A helical minibinder against a bacterial MmcQ/YjbR family protein

The target is a bacterial DNA-binding protein of the MmcQ/YjbR family: MPNARRDAVLAKAAKELLDYAYSLPGAWADQPWPGDFVAKVGKKVFVFSGWLEETWVLSVKLVDSHAEASALPFTEPTGYGLGKAGWVSARFAPGWRPMIETLKRWIGESYRQVAPKKLVAQLDAGAAAKKKTDASKKKRPAAKQPAPKRRSTKP

The starting design is a minibinder of 82 residues: GLTLEEQVRKHIRFMFDYLEAAYIYSNNSEDEEEKRRLREALERYDRERAEFERRNPEVYDDFEIEIEMLERLFKIFRELLD

In silico complex, binder last:
């Protein structure tokens, strides 16, 4: 059941991390039931963000970060065999301060595990271009931010 | 030894974890063996919850909202595995 008294820090973190997930190439938002959200690429889920009462749960599929994540006190393997497939659930009770930068890195890793290789290549190319632009210092007015979009194409 | 409240929270936790897994498996087109295991886990949960509620009839009075929410979520999940 959704809880109207959710911790404001956790709610803001949940929104920030979902927005980040939705910004990845071809990513789109879905709500499997009221109160909980997923990020998808194609038909596949790469982030689950939900609420177990007042606890925020973020689940992602990891490979490279799996050992690091599994050692943290706020994670558990995702249940029902998903843990063996690399899924890790981070759980934050009220008062916890989520590690936003770490969670974004995990979301990016989960995306790479789930998304088609073509889209992963687009992500890599964008990251390389951004590093080059940052290293060469700013010199042009900021580009317009595009509105979030979802493209649904089925063969 | 769990209290009545702890047992209710355990059922809520079970249903949350089940919902997440069923949704991911359904969308990520995966392991039919794990889908079967999910169905079996749900059936076992139903039997255990029914026994728990029979032994603790006050749970319906003390946790009516939580129980009704669990039933609503449980109906959604049977449909996800079909």
């Amino acid at each position: 059941m959704p809880n109207a008294r959710r911790d404001a820090v956790l709610a803001k973190a949940a929104k920030e991390l979902l927005d980040y997930a939705y910004s990845l190439p071809g990513a789109w938002a879905d709500q499997p039931w009221p109160g909980d959200f997923v990020a998808k690429v194609g038909k596949k889920v790469f982030v689950f963000s939900g609420w177990l009462e007042e606890t925020w749960v973020l689940s992602v599929k990891l490979v490279d970060s799996h050992a690091e994540a599994s050692a943290l006190p706020f994670t558990e393997p995702t249940g029902y065999g998903l843990g063996k497939a690399g899924w890790v659930s981070a759980r934050f009770a009220p008062g916890w301060r989520p590690m936003i930068e770490t969670l974004k890195r995990w979301i990016g890793e989960s995306y790479r595990q789930v998304a088609p290789k073509k889209l992963v290549a687009q992500l890599d190319a964008g990251a390389a271009a951004k590093k080059k632009t940052d290293a060469s210092k700013k010199k042009r007015p900021a580009a317009k931010q595009p509105a979030p979009k979802r493209r649904s194409t089925k063969p | 030894g769990l209290t009545l409240e702890e047992q209710v929270r355990k059922h809520i936790r079970f249903m949350f974890d089940y919902l997440e897994a069923a949704y991911i498996y359904s969308n990520n087109s995966e392991d039919e063996e794990e889908k079967r295991r999910l169905r079996e886990a749900l059936e076992r949960y139903d039997r255990e919850r029914a026994e728990f509620e029979r032994r603790n009839p006050e749970v319906y009075d003390d946790f009516e909202i939580e129980i009704e929410m669990l039933e609503r979520l449980f109906k959604i999940f049977r449909e996800l595995l079909d």

The binder lays its first helix across target strands that carry the hydrophobic V45, F48, L52, V57 and W87, along with the charged D30, K40, E76 and R91. Target loops add two aromatic rings, W33 and Y80. All structures and effects described here come from computation, and none is an experimental measurement.

The first round makes the mutation I24R, replacing a binder isoleucine that rests against target V45, L82 and W87. Predicted binding is far weaker, and no reliable pose emerges. A long, charged side chain probably fits this hydrophobic patch poorly. The starting sequence remains the working design.

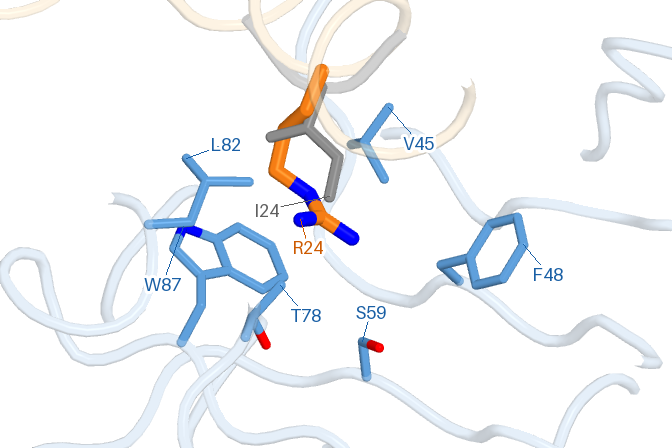
I24R, with the old side chain in gray, the new one in orange, and target residues including V45, L82 and W87 in blue. Each close-up shows one of several predicted models, with close polar atoms joined by dashes; some don't hold up in repeat predictions, and the text doesn't count them.

Round two, F14K, replaces a phenylalanine lying against target Y80. The mutation is expected to enhance affinity and enters the working design. The lysine only grazes Y80, while binder I76 gains contact with target W33. The position may suit a polar residue, though the contacts offer no clear explanation.

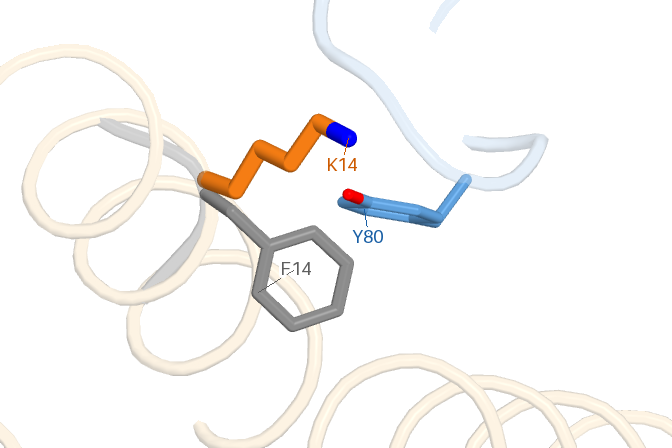
F14K beside target Y80.

Y25T removes a tyrosine that leans on target L82 and hydrogen-bonds to the backbone of Y80 and L82. Predicted binding is about the same, and the mutation is not kept. Threonine hardly reaches L82, but binder D17, A21 and I24 gain packing that may offset the loss.

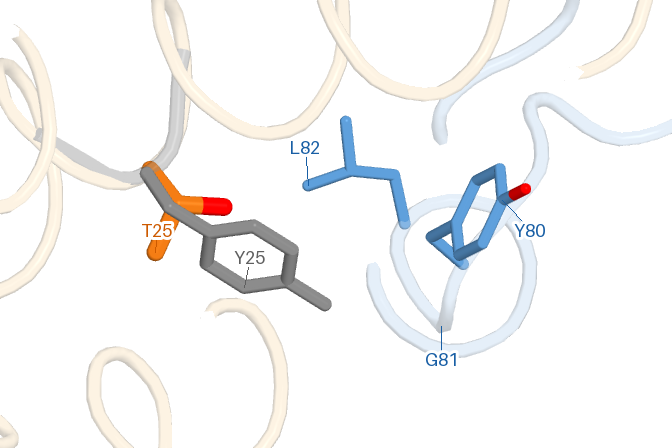
Y25T with target Y80, G81 and L82.

Y18A trims away a ring that touches target Y80. It is predicted to be harmless but is not adopted. Alanine still meets Y80, which suggests that the large ring is dispensable in this design.

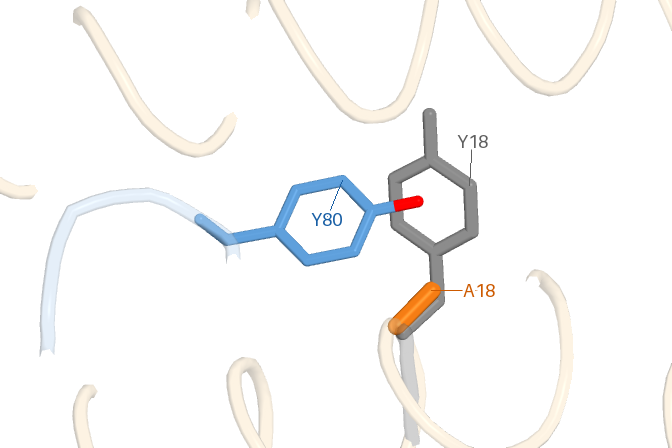
Y18A beside target Y80.

Round five, R13M, alters an arginine in contact with target L52. The variant is inferior by the score. Methionine makes only glancing contact with L52, so lost packing may be responsible, as may the loss of a charge that pairs with target E76 in the starting design.

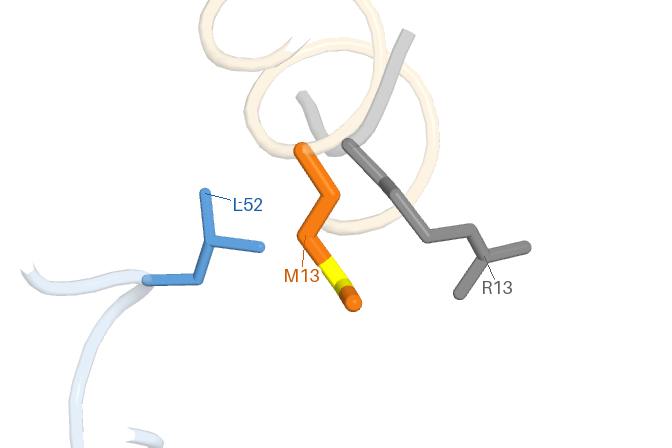
R13M beside target L52.

Round six combines R13L, Y18L and E20W. The arginine touches target L52, the tyrosine touches Y80, and the glutamate meets F48 and hydrogen-bonds to S59. Predicted affinity is essentially unchanged, and the working design stays. In a shifted pose, binder L13 meets target E53 and L18 retains Y80. Binder W20 hydrogen-bonds to target D36 and spreads over W33, F48, G50, W51, L52 and V57, while binder F16 loses F48, G50 and W51. The tryptophan seems largely to take over surface that was already covered.

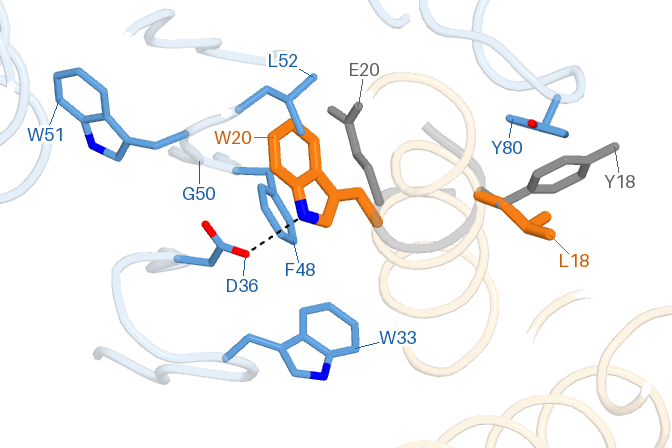
E20W and Y18L with target residues including W33, D36, F48 and Y80.

Round seven brings L19Y, I24T and Y25W. Beforehand, the leucine touches target W33, the isoleucine meets L82 and W87, and the tyrosine lies on L82 and bonds to the backbone of Y80 and L82. Predicted binding is far stronger, and all three join F14K in the working design.

The pose shifts, and binder Y19 lies against target P32 and W33, hydrogen-bonding to W33 and the P32 backbone. Binder T24 retains target L82 and W87, and W25 covers target G81, L82 and A85 while keeping the bond to the Y80 backbone. Binder E30 gains a salt bridge with target K44, and binder Y45 reaches target W33. Rings that both pack and hydrogen-bond plausibly suit these edges of the site, but this round cannot apportion the credit.

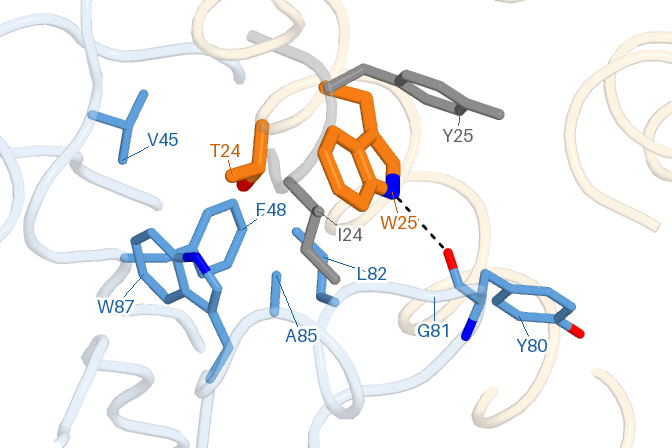
Y25W and I24T near target Y80, G81, L82, A85 and W87, with the old binder laid onto the new pose.

Round eight joins I12R, at an isoleucine that skims target L52 and S152, to the reversions Y19L and T24I, whose residues hold target P32 and W33, and L82 and W87, respectively. The set is expected to reduce affinity greatly. Binder R12 forms a salt bridge with target E53 and I24 adds target V45, but L19 keeps only its packing against W33, and the pose moves. The missing tyrosine is a likely cause, though it is not isolated here.

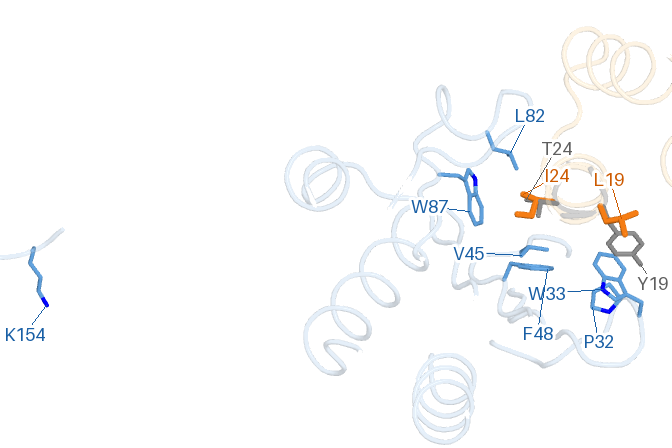
T24I and Y19L with target residues including P32, W33, V45, L82 and W87.

N28L, Y45T and R49V come together in round nine. The asparagine contacts target K44 and V45 and hydrogen-bonds to the V45 backbone, the tyrosine rests on W33, and the arginine brushes W33 and K154. The variant is far inferior by the score. In the altered pose, leucine touches target K44 and W87 without the hydrogen bond, threonine scarcely reaches W33, and valine has no lasting contact. Both the lost bond and the thinner cover on W33 may contribute.

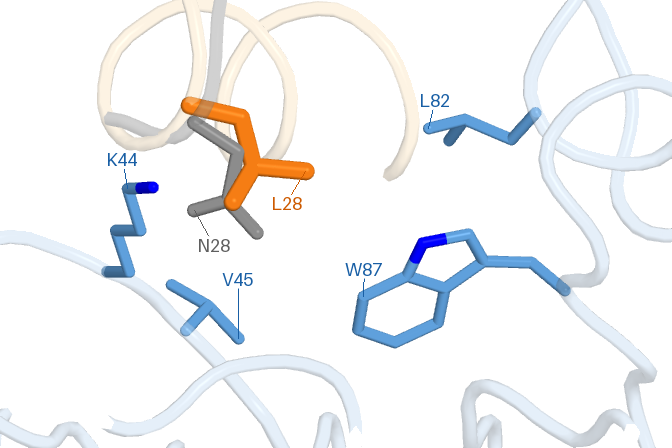
N28L with target K44, V45, L82 and W87.

F16K replaces a ring seated among target F48, G50, W51, L52 and V57. It is predicted to be very harmful. The lysine pairs with target D36 and bonds to the W51 backbone, and the binder shifts. These polar links apparently cannot replace broad hydrophobic packing.

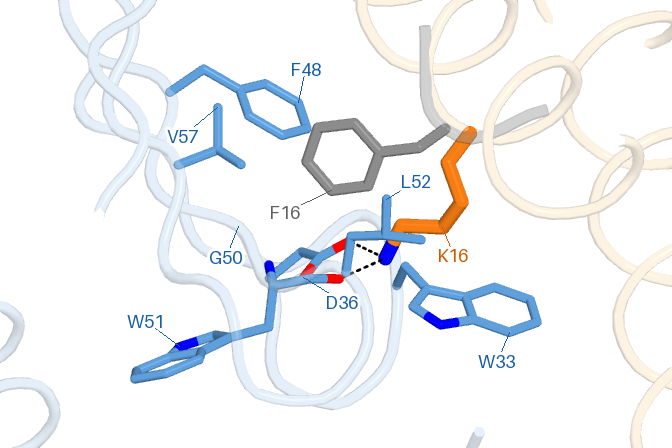
F16K with target residues including D36, F48, W51, L52 and V57.

Round eleven makes Y19L alone, removing the tyrosine that packs and hydrogen-bonds at target P32 and W33. Predicted binding is much weaker. Leucine touches only W33, and as the pose changes, binder Y23, E30 and Y45 lose contacts with target K40, K44 and W33, respectively. This isolates the value of Y19, which seems to set the position of the wider interface.

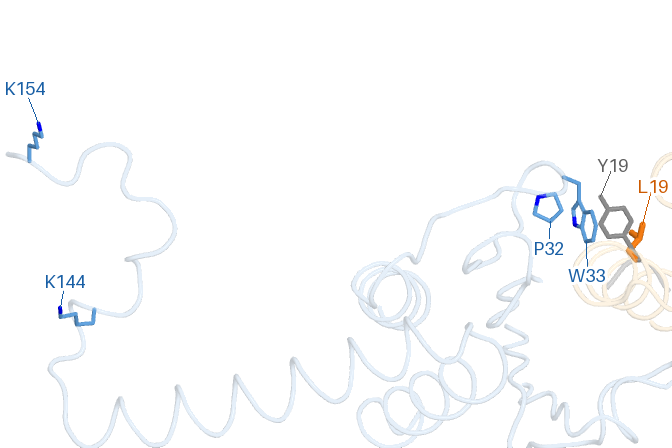
Y19L with target P32, W33, K144 and K154.

Round twelve combines A50P, E66A and L81D. Of the old residues only the leucine has a steady partner, target Y80. The combination is expected to reduce affinity. Proline gains contact with target W33, but neither the alanine nor the aspartate engages the target steadily. Uncovering Y80 may be the cost, although a proline within the second helix could also matter.

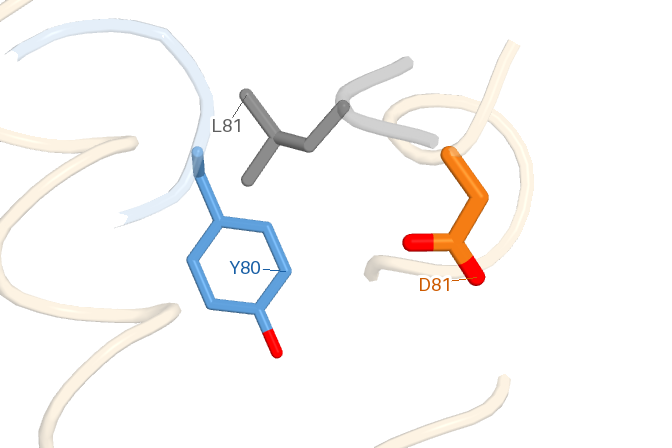
L81D beside target Y80.

L81V shortens that same leucine at target Y80, with no other mutation. By the score it is far inferior. Valine makes no stable contact, and in the shifted pose binder Y19 loses its bond to target P32 and binder E30 its salt bridge. Hydrophobic character appears insufficient here without the reach of leucine.

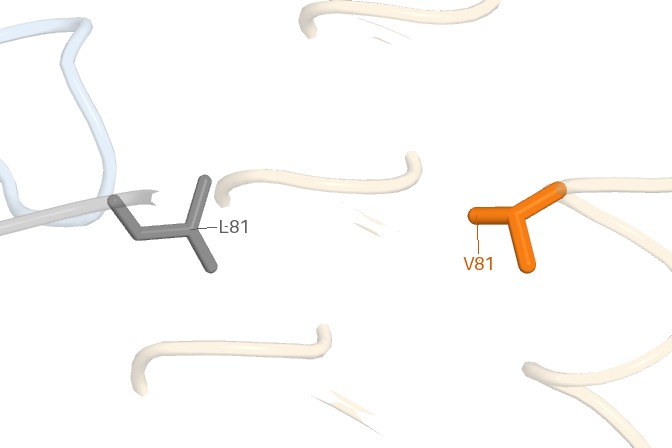
L81V, with the old binder laid onto the new pose.

Round fourteen makes R13K, F16R and Y19L. The arginine touches target L52 and pairs with E76 near the like-charged R91, the phenylalanine covers the patch around F48, and the tyrosine holds P32 and W33. Predicted affinity falls sharply. Lysine preserves the contacts at position 13, whereas binder R16 gives up most of the patch for target D36 and the W51 backbone, and L19 lacks the hydrogen bonds. The earlier single mutations point to positions 16 and 19 as the likely causes.

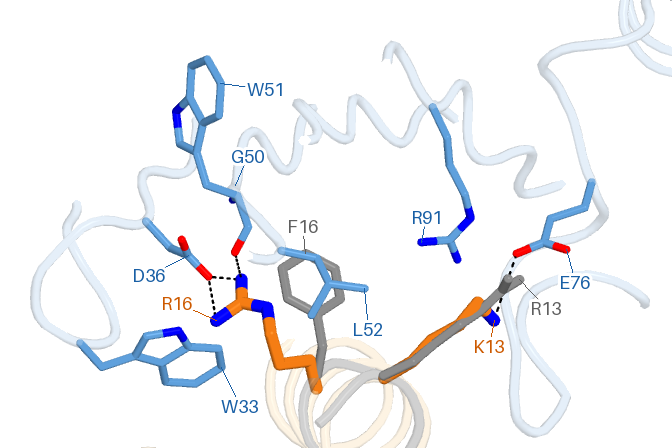
F16R and R13K with target residues including D36, W51, L52, E76 and R91.

Y18N puts a small amide in place of the ring against target Y80. The mutation is predicted to be harmful. Asparagine keeps the contact and adds a hydrogen bond to Y80, yet the binder moves and its Y19 loses the bond to target P32. Since alanine is tolerated in an earlier working design, the penalty may reflect this movement more than the missing ring.

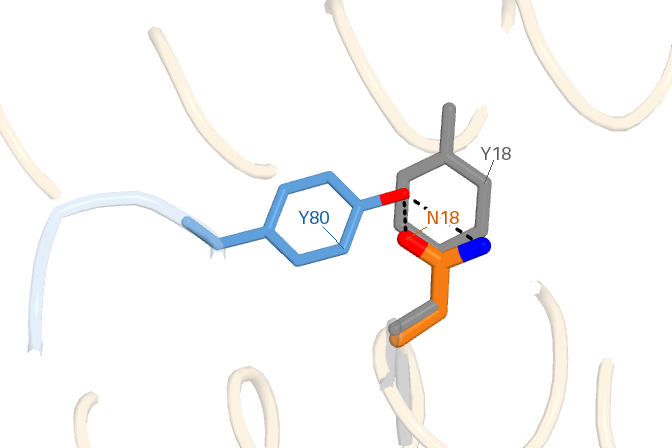
Y18N beside target Y80.

Round sixteen combines Y18A, Y23L and Y60F. Binder Y18 touches target Y80, and Y60 grazes target T153. Binder Y23 hydrogen-bonds to target D30 and K40 while nestling among P32, V38, K40 and V45. Predicted binding is far weaker. Alanine retains Y80, phenylalanine has no steady partner, and leucine meets target P32, V38 and F48 without hydrogen bonds. The pose shifts, and binder Y19 loses its P32 bond and W33 packing. Y23L is the most plausible cause, though it is never tested alone.

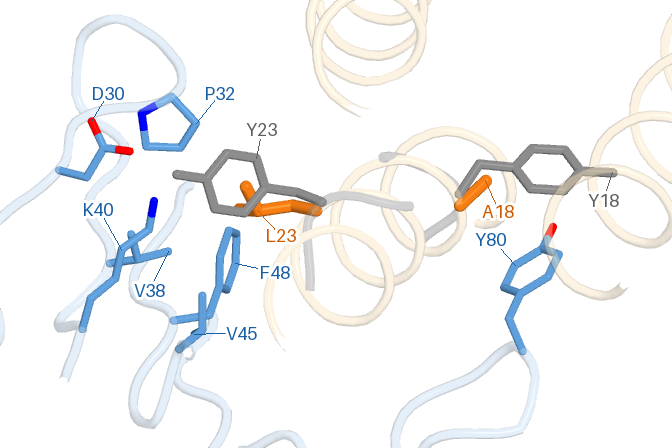
Y23L and Y18A with target residues including D30, P32, V38, K40 and Y80.

The highest-ranked design carries F14K, L19Y, I24T and Y25W, and its predicted binding is far stronger than that of the start: GLTLEEQVRKHIRKMFDYYEAAYTWSNNSEDEEEKRRLREALERYDRERAEFERRNPEVYDDFEIEIEMLERLFKIFRELLD

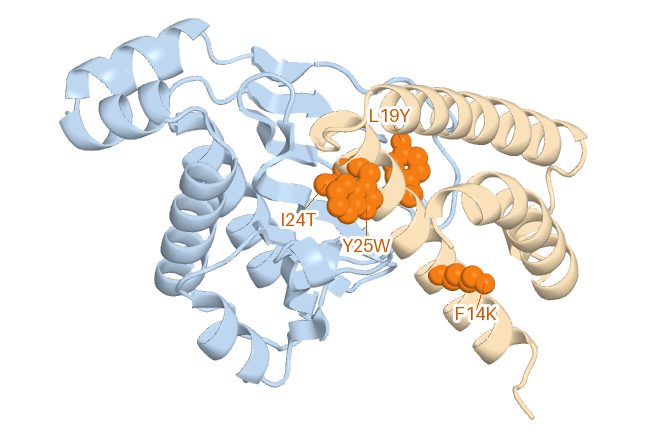
The final complex, with the target pale blue, the binder pale orange, and side chains that differ from the start as orange spheres.

For this target, the predictions favor a binder helix with phenylalanine at 16 on the hydrophobic strands and tyrosine at 19 against target P32 and W33, supported by leucine at 81 reaching target Y80. They also prefer arginine to methionine at 13. With less certainty, because these mutations come in groups, they favor hydrogen-bonding tyrosine at 23 and asparagine at 28, threonine at 24 together with tryptophan at 25, and an aromatic residue at 45. They disfavor positive charge at 16 or 24, a shorter side chain at 81, leucine at 19 and asparagine at 18. In these models, a new salt bridge or hydrogen bond does not make up for lost packing or a displaced Y19.